Interviewer: How does an antibody grip a surface of long, charged side chains and small polar groups, with only scattered hydrophobic footholds? That is the problem posed by this site on a helix-turn-helix transcriptional regulator from Staphylococcaceae.

The target sequence is: MFKLSNFKYNLRKARKSRKMTQVQLAEKIGASSQVISNLERGYTNPRGQDIERIAHALNYPVNSLISSDIKLDFEPIIFSDKAAFDSLPKSEQKRIYETLQEQADFLVQRAVKNNQPK

The starting antibody Fv is: VH: EVQLVESGGGLVQPGGSLRLSCAASGFTFSDYNMNWVRQAPGKGLEWVGSILVEFNDYTTHYAESVKGRFTISRDDSKNSLYLQMNSLKTEDTAVYYCARENRDYNEDGNVTLYLDPWGQGTTVTVSS VL: DIVMTQTPLSLSVTPGQPASISCKSSQSVVDDEGDTELNWVLQKPGQSPQRLIYEGKRRASGVPDRFSGSGSGTDFTLKISRVEAEDVGVYYCMQLYNLPTFGQGTKLEIK

Backbone model:
Amino acid sequence: MFKLSNFKYNLRKARKSRKMTQVQLAEKIGASSQVISNLERGYTNPRGQDIERIAHALNYPVNSLISSDIKLDFEPIIFSDKAAFDSLPKSEQKRIYETLQEQADFLVQRAVKNNQPK
Amino acid sequence: EVQLVESGGGLVQPGGSLRLSCAASGFTFSDYNMNWVRQAPGKGLEWVGSILVEFNDYTTHYAESVKGRFTISRDDSKNSLYLQMNSLKTEDTAVYYCARENRDYNEDGNVTLYLDPWGQGTTVTVSS
Amino acid sequence: DIVMTQTPLSLSVTPGQPASISCKSSQSVVDDEGDTELNWVLQKPGQSPQRLIYEGKRRASGVPDRFSGSGSGTDFTLKISRVEAEDVGVYYCMQLYNLPTFGQGTKLEIK
Repeated sequence: MFKLSNFKYNLRKARKSRKMTQVQLAEKIGASSQVISNLERGYTNPRGQDIERIAHALNYPVNSLISSDIKLDFEPIIFSDKAAFDSLPKSEQKRIYETLQEQADFLVQRAVKNNQPK
Repeated sequence: EVQLVESGGGLVQPGGSLRLSCAASGFTFSDYNMNWVRQAPGKGLEWVGSILVEFNDYTTHYAESVKGRFTISRDDSKNSLYLQMNSLKTEDTAVYYCARENRDYNEDGNVTLYLDPWGQGTTVTVSS
Repeated sequence: DIVMTQTPLSLSVTPGQPASISCKSSQSVVDDEGDTELNWVLQKPGQSPQRLIYEGKRRASGVPDRFSGSGSGTDFTLKISRVEAEDVGVYYCMQLYNLPTFGQGTKLEIK
């Protein structure tokens, strides 16, 4: 499953790079500033058609806006027995990936908590 | 004048249902996120849930204590916010307020939020 | 959920004296640009809550200048330089950084 959890950060970065306020971007897409604020706060996910409208309004690449650019510049997870993995039913392959994602999210959340200012 | 007026509170038995309404006037209701906040007798304020605007698909969020039992909706054509409360418990006894998620703008061009106005509240009592 | 912790929970003040209320959050309510999503709300006896301070320090319209807010990150303070009889009520901090949460409230009374 592809996650848009980075969209709020990508949107704010893109908007700031174009020197637009949230009000200005909202006006360009025909919406109230509440809409942009909701997206940048992560209160909601954008719809596909809204992503394209926002990218157009910002004159910004859609791929950069939806990037799942995770800060891991290391090799992706490589199964030591890829043939065994490939032989599994697709439902089992999906379950394995979902479990790996949950563990990664947990480790990131714990790391964020441990780096809070006191 | 900008106003919010809650109604629909009353006495209900545990396991029952109630539907609260919040009538808005004096502002463009469809432009604002809306919130429900409650206050049990002698206790502090507790956020119940929020509903976003149409552009954001009217996305709703709920406090864990009410998730699955309460449903927030809005009708922008009637300037009205609703709270459907099902499977009510005695701990749901409270005054229920609606509040507009109002906004201002900071030097960075970002929205900053606050709750204003608040309604007068409507009392829900869940008792056998 | 972000837990908001207020101290003290009750405060009895002689008129004309200062008051100070602390609010601590379990995680930062200030974003990476320094934008602060910390609000103070006052509920006077028998009334609905009303806005007092937003963005950690900005007074809402009609709020006297004896009220001031300060702080950043996880630590915030509301000060009343000279308490008056009309200041009686319960003061709540609340955050709108993510899903809203309130502190327990601080009851201010005149001694």

Designer: It has to match both shape and hydrogen-bonding pattern. All structures and binding outcomes here are computational estimates, and none has been measured. Numbering is sequential along each chain, not by an antibody scheme, and residues without a heavy-chain or light-chain label are the target's.

Interviewer: Each mutant is compared with its parent, the best design so far. What does heavy-chain L52D do?

Designer: This CDR-H2 leucine rests against Asn38, Tyr43 and Thr44. The mutant is a far poorer predicted binder. It cannot be placed reliably on the target, so its contacts are unknown, but putting a charge where a hydrophobic group was sheltered is probably costly.

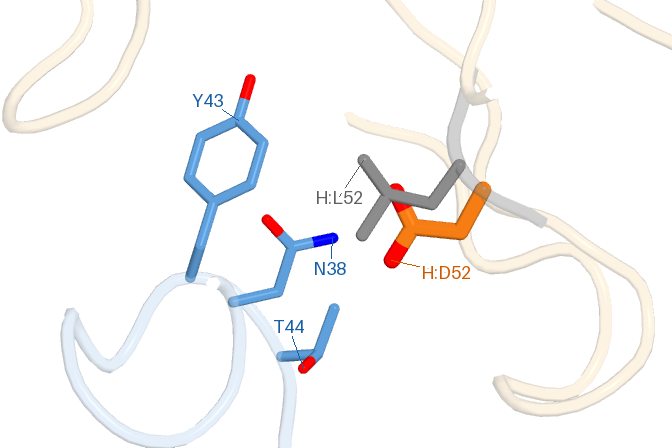
Heavy-chain L52D, with the old side chain in gray, the new one in orange, and target residues Asn38, Tyr43 and Thr44 in blue. In every panel, a dashed line is a polar contact in that particular model; the text counts only contacts that most of the models share.

Interviewer: What about heavy-chain L113Y, in CDR-H3?

Designer: The leucine lies against Arg41, and the replacement is predicted to be neutral, so the parent stays. Tyrosine keeps that contact and reaches Ser37, while heavy-chain Glu101 gains a salt bridge to Arg41. The loop loses hydrogen bonds to Arg15, Lys16 and Gln22, so gains and losses may cancel.

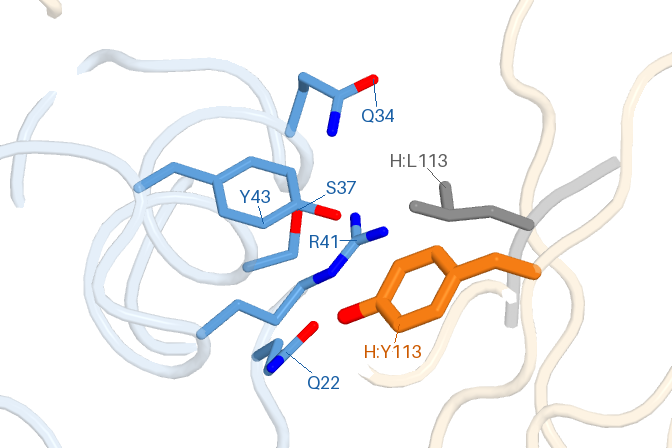
Heavy-chain L113Y with target residues Gln22, Gln34, Ser37, Arg41 and Tyr43.

Interviewer: And heavy-chain G109Y, in the same loop?

Designer: The glycine makes a backbone-to-backbone hydrogen bond with Gln22. This mutant scores far below the parent. Tyrosine meets Thr21, but that bond disappears, as do the loop's backbone bonds to Lys16 and Arg41. Glycine probably permits a turn that a bulky residue distorts.

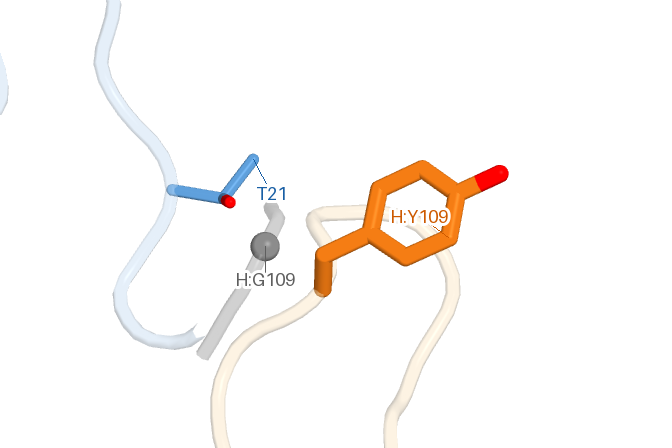
Heavy-chain G109Y beside target Thr21.

Interviewer: How does heavy-chain R103S fare?

Designer: This CDR-H3 arginine hydrogen-bonds to Ser33 and Gln34. Serine is expected to reduce affinity sharply. It only grazes those residues, probably being too short to reach properly, and contacts with Lys16 and Gln22 are lost further along the loop.

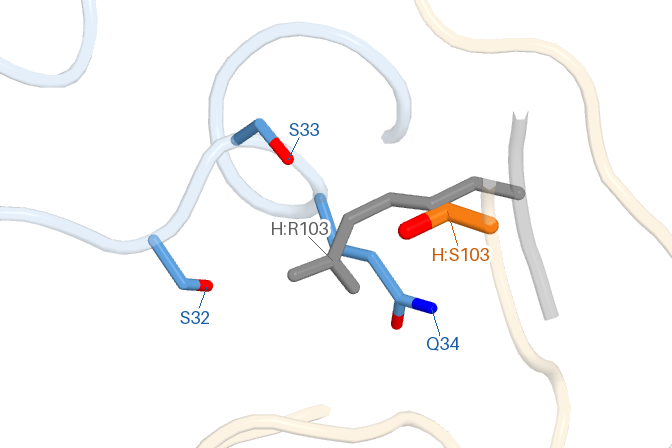
Heavy-chain R103S with target Ser32, Ser33 and Gln34.

Interviewer: What happens with heavy-chain V111Y?

Designer: The CDR-H3 valine nestles against Gln22 and Ser37, while its backbone hydrogen-bonds to Gln22 and Arg41. The replacement is predicted to be strongly deleterious. No dependable bound arrangement emerges, and my inference is that the ring is too large for the space.

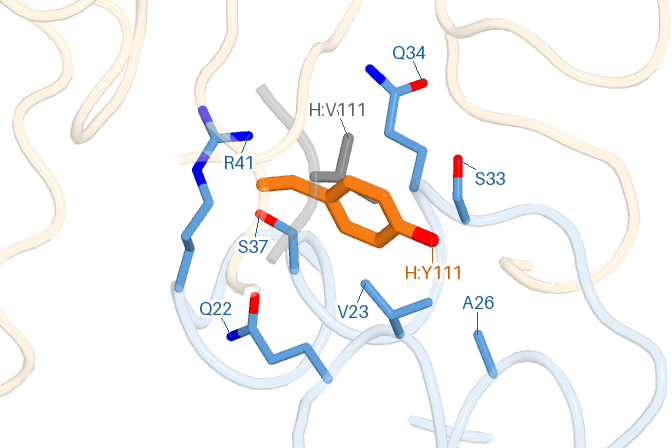
Heavy-chain V111Y among target residues including Gln22, Ser37 and Arg41.

Interviewer: And heavy-chain D108E?

Designer: This CDR-H3 aspartate has a backbone hydrogen bond with Lys16. Glutamate gives a poorer predicted binder. It merely brushes Lys16 and Thr21, and heavy-chain Val111 no longer packs against Gln22. Since the charge is unchanged, the extra length is the likely cause.

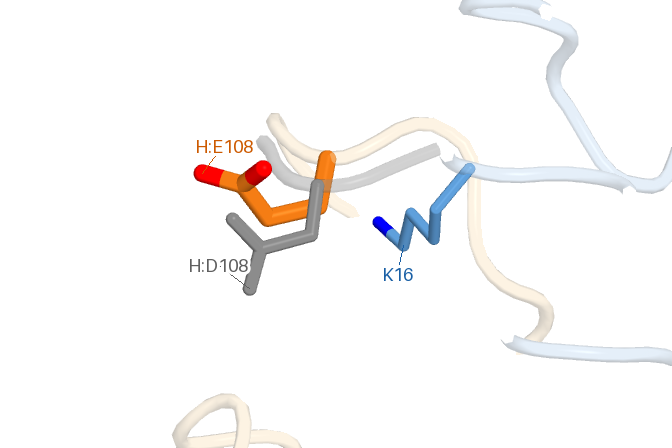
Heavy-chain D108E beside target Lys16.

Interviewer: Back in CDR-H2, what does heavy-chain N56T do?

Designer: The asparagine touches Val35, Asn38 and Thr44 and hydrogen-bonds to Asn38. The mutant scores below the parent. Threonine retains the bond but loses the packing against Asn38. Its shorter, branched shape may fit less well, despite new contacts elsewhere.

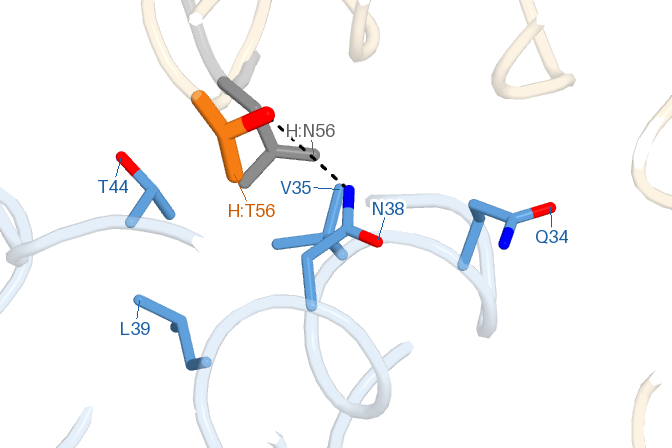
Heavy-chain N56T with target residues including Val35, Asn38 and Thr44.

Interviewer: What about heavy-chain L52Y?

Designer: This again replaces the leucine lying against Asn38, Tyr43 and Thr44, and a large drop in affinity is expected. Tyrosine touches the same residues, while a hydrogen bond to Thr44 passes from heavy-chain Thr59 to heavy-chain Asn56. Those contacts don't explain so large a change, though the ring may force an awkward fit.

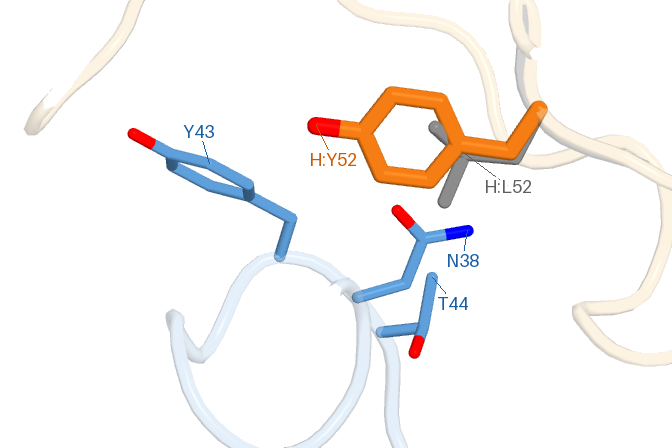
Heavy-chain L52Y with target Asn38, Tyr43 and Thr44, the parent overlaid on the mutant's pose.

Interviewer: And heavy-chain V111N?

Designer: Here the valine offers packing against Gln22 and Ser37, plus backbone bonds to Gln22 and Arg41. Asparagine is predicted to be deleterious. Of those contacts, only the bond to Gln22 survives. Together with the tyrosine result, this suggests a space suited to a compact, nonpolar side chain.

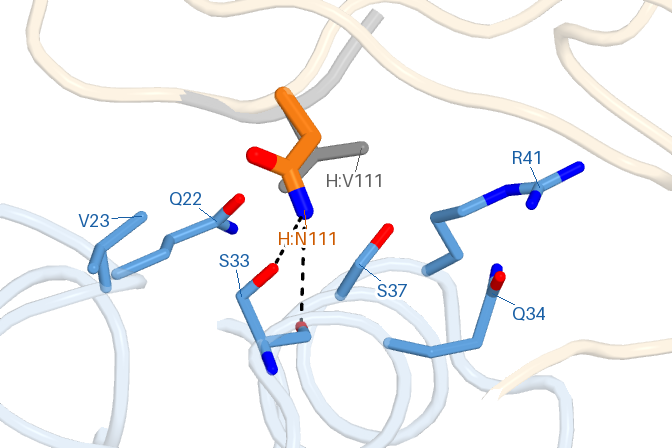
Heavy-chain V111N among target residues including Gln22, Ser37 and Arg41.

Interviewer: How does heavy-chain L113P compare?

Designer: Exchanging the leucine beside Arg41 for proline makes a much poorer predicted binder. Proline hardly reaches Arg41, and the loop loses bonds to Arg15, Lys16 and Gln22. The neutral tyrosine lost those too, so missing packing or proline's constrained backbone is the likelier cause.

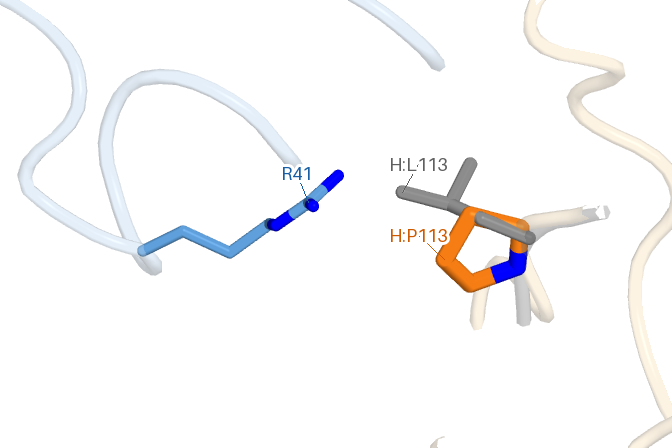
Heavy-chain L113P beside target Arg41, the parent overlaid on the mutant's pose.

Interviewer: What does heavy-chain D108N do?

Designer: This is the aspartate with the backbone bond to Lys16. Asparagine is expected to enhance affinity, and this mutant becomes the parent. The bond persists and heavy-chain Gly109 gains a backbone bond to Arg15, although some packing against Gln22 and Arg41 goes. An uncharged side chain of the same size may let the loop settle better, even beside a lysine.

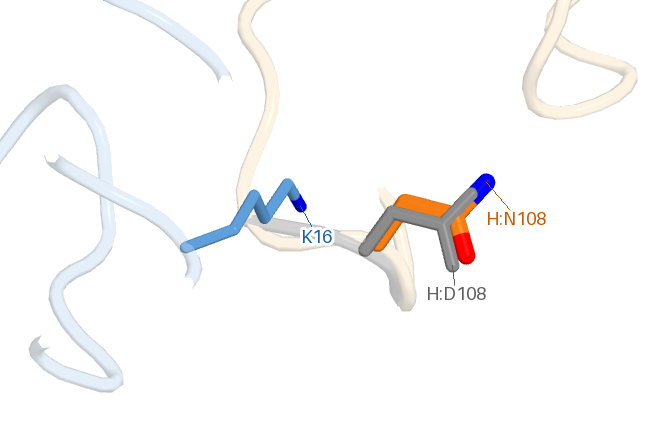
Heavy-chain D108N beside target Lys16, the earlier design overlaid on the mutant's pose.

Interviewer: With that carried forward, what about heavy-chain R103Y?

Designer: The arginine still hydrogen-bonds to Ser33 and Gln34, and the mutant scores below the new parent. Tyrosine leans on Gln34 without making either bond, and the loop's backbone bonds to Arg15 and Lys16 vanish. As with serine, arginine's combination of reach and hydrogen-bond donors seems hard to replace.

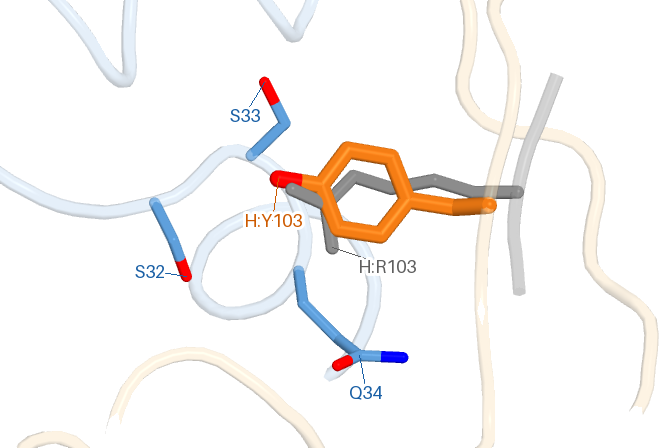
Heavy-chain R103Y with target Ser32, Ser33 and Gln34.

Interviewer: And heavy-chain L113G?

Designer: Removing the leucine side chain that lies against Arg41 is predicted to be highly deleterious. Glycine makes no lasting target contact. Heavy-chain Arg103 gives up its bonds to Ser33 and Gln34 and sits near Arg41, bringing like charges together. Bulk here probably both supports Arg41 and organizes the loop.

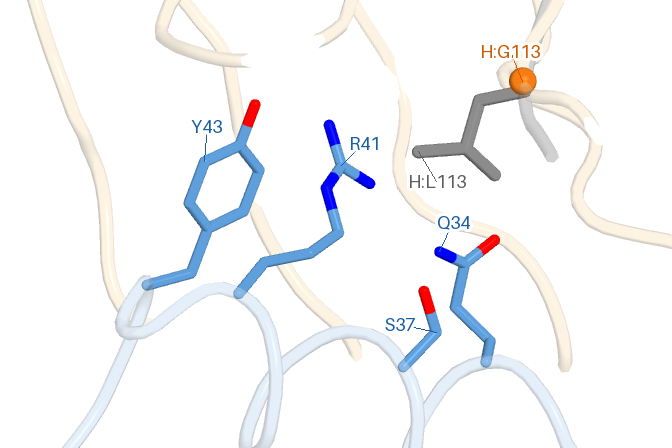
Heavy-chain L113G with target Gln34, Ser37, Arg41 and Tyr43.

Interviewer: What happens with light-chain E37Y?

Designer: This CDR-L1 glutamate forms a salt bridge with Arg41. The mutant scores far below the parent. Tyrosine only skims Arg12 and Arg41, and CDR-H3 loses backbone bonds to Arg15 and Lys16. The likely cost is depriving Arg41 of its negative partner.

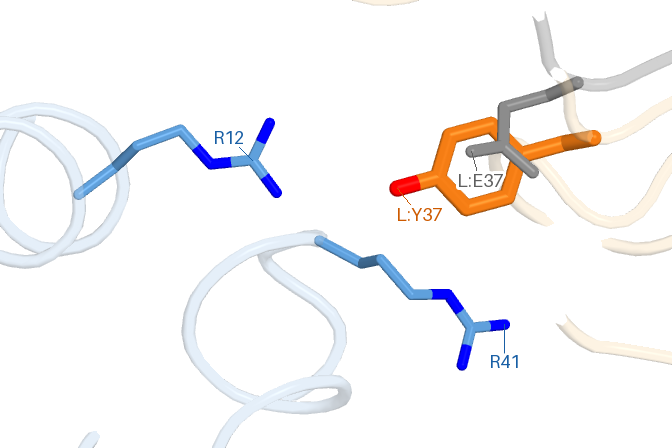
Light-chain E37Y with target Arg12 and Arg41.

Interviewer: How about heavy-chain E101L?

Designer: In the current parent, this CDR-H3 glutamate hydrogen-bonds to Gln34. Predicted binding is essentially unchanged, and the replacement is not kept. Leucine bonds to Gln34 through its backbone. Heavy-chain Arg103 loses its own bond to Gln34, but the loop gains packing against Gln22 and Ser33, which may compensate.

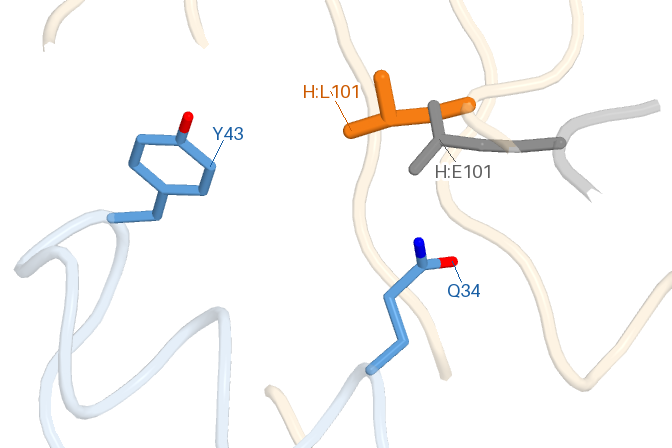
Heavy-chain E101L with target Gln34 and Tyr43.

Interviewer: And heavy-chain D57Y?

Designer: This CDR-H2 aspartate touches Arg47 and forms a salt bridge with it. The mutant is a better predicted binder, so the replacement is kept. Tyrosine gives up the salt bridge but lies against Arg47 and Asp50 and hydrogen-bonds to Gln49 and Asp50. A neutral ring with a hydroxyl probably suits this patch of mixed charge better than a short acid does.

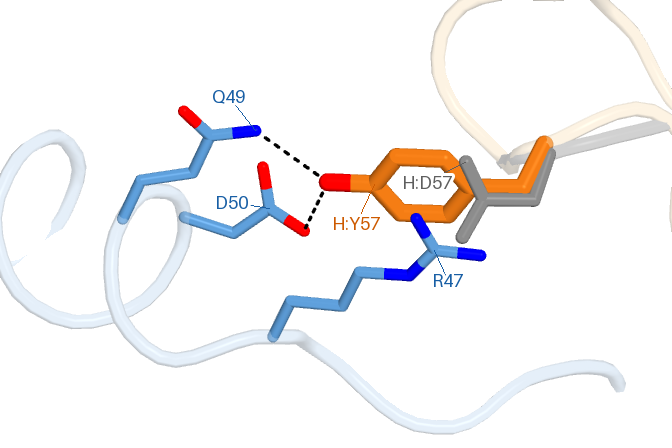
Heavy-chain D57Y with target Arg47, Gln49 and Asp50.

Interviewer: Which design comes out best overall?

Designer: The one carrying heavy-chain D108N and D57Y. It is a far better predicted binder than the starting antibody, and its interface is modelled with confidence.

Its sequence is: VH: EVQLVESGGGLVQPGGSLRLSCAASGFTFSDYNMNWVRQAPGKGLEWVGSILVEFNYYTTHYAESVKGRFTISRDDSKNSLYLQMNSLKTEDTAVYYCARENRDYNENGNVTLYLDPWGQGTTVTVSS VL: DIVMTQTPLSLSVTPGQPASISCKSSQSVVDDEGDTELNWVLQKPGQSPQRLIYEGKRRASGVPDRFSGSGSGTDFTLKISRVEAEDVGVYYCMQLYNLPTFGQGTKLEIK

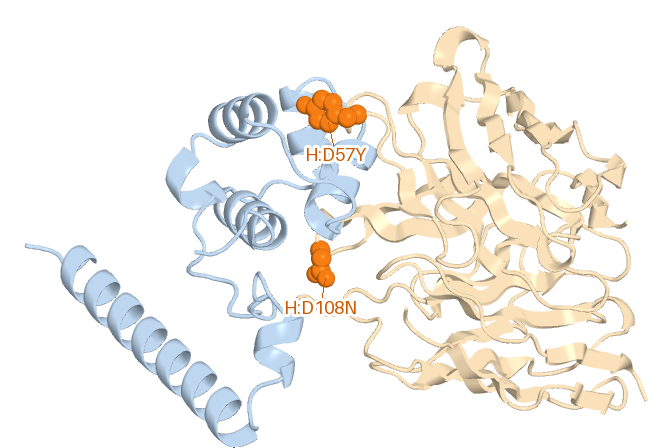
The whole final complex, with the target in pale blue, the binder in pale orange, and the side chains changed by heavy-chain D108N and D57Y as orange spheres.

Interviewer: So what does this target want from a binder?

Designer: Around Asn38, Tyr43 and Thr44, the predictions favor a close fit from hydrophobic heavy-chain Leu52 and polar heavy-chain Asn56. Beside them, they favor heavy-chain Tyr57 spanning Arg47, Gln49 and Asp50. Arg41 appears to need both a countercharge, light-chain Glu37, and a bulky neighbor, leucine or tyrosine at heavy-chain position 113.

In CDR-H3, they favor the long donor heavy-chain Arg103 facing Ser33 and Gln34, and compact, nonpolar heavy-chain Val111 against Gln22 and Ser37. The short amide of heavy-chain Asn108 and the flexibility of heavy-chain Gly109 seem to suit backbone bonding near Lys16 and Gln22.

They argue against large rings at heavy-chain positions 52, 109 and 111, charged or polar substitutes for the packed leucine and valine at 52 and 111, a longer acid at 108, and glycine or proline at 113. They also caution against assuming that every basic target residue needs an acidic partner, since both retained replacements exchange an aspartate for a neutral side chain.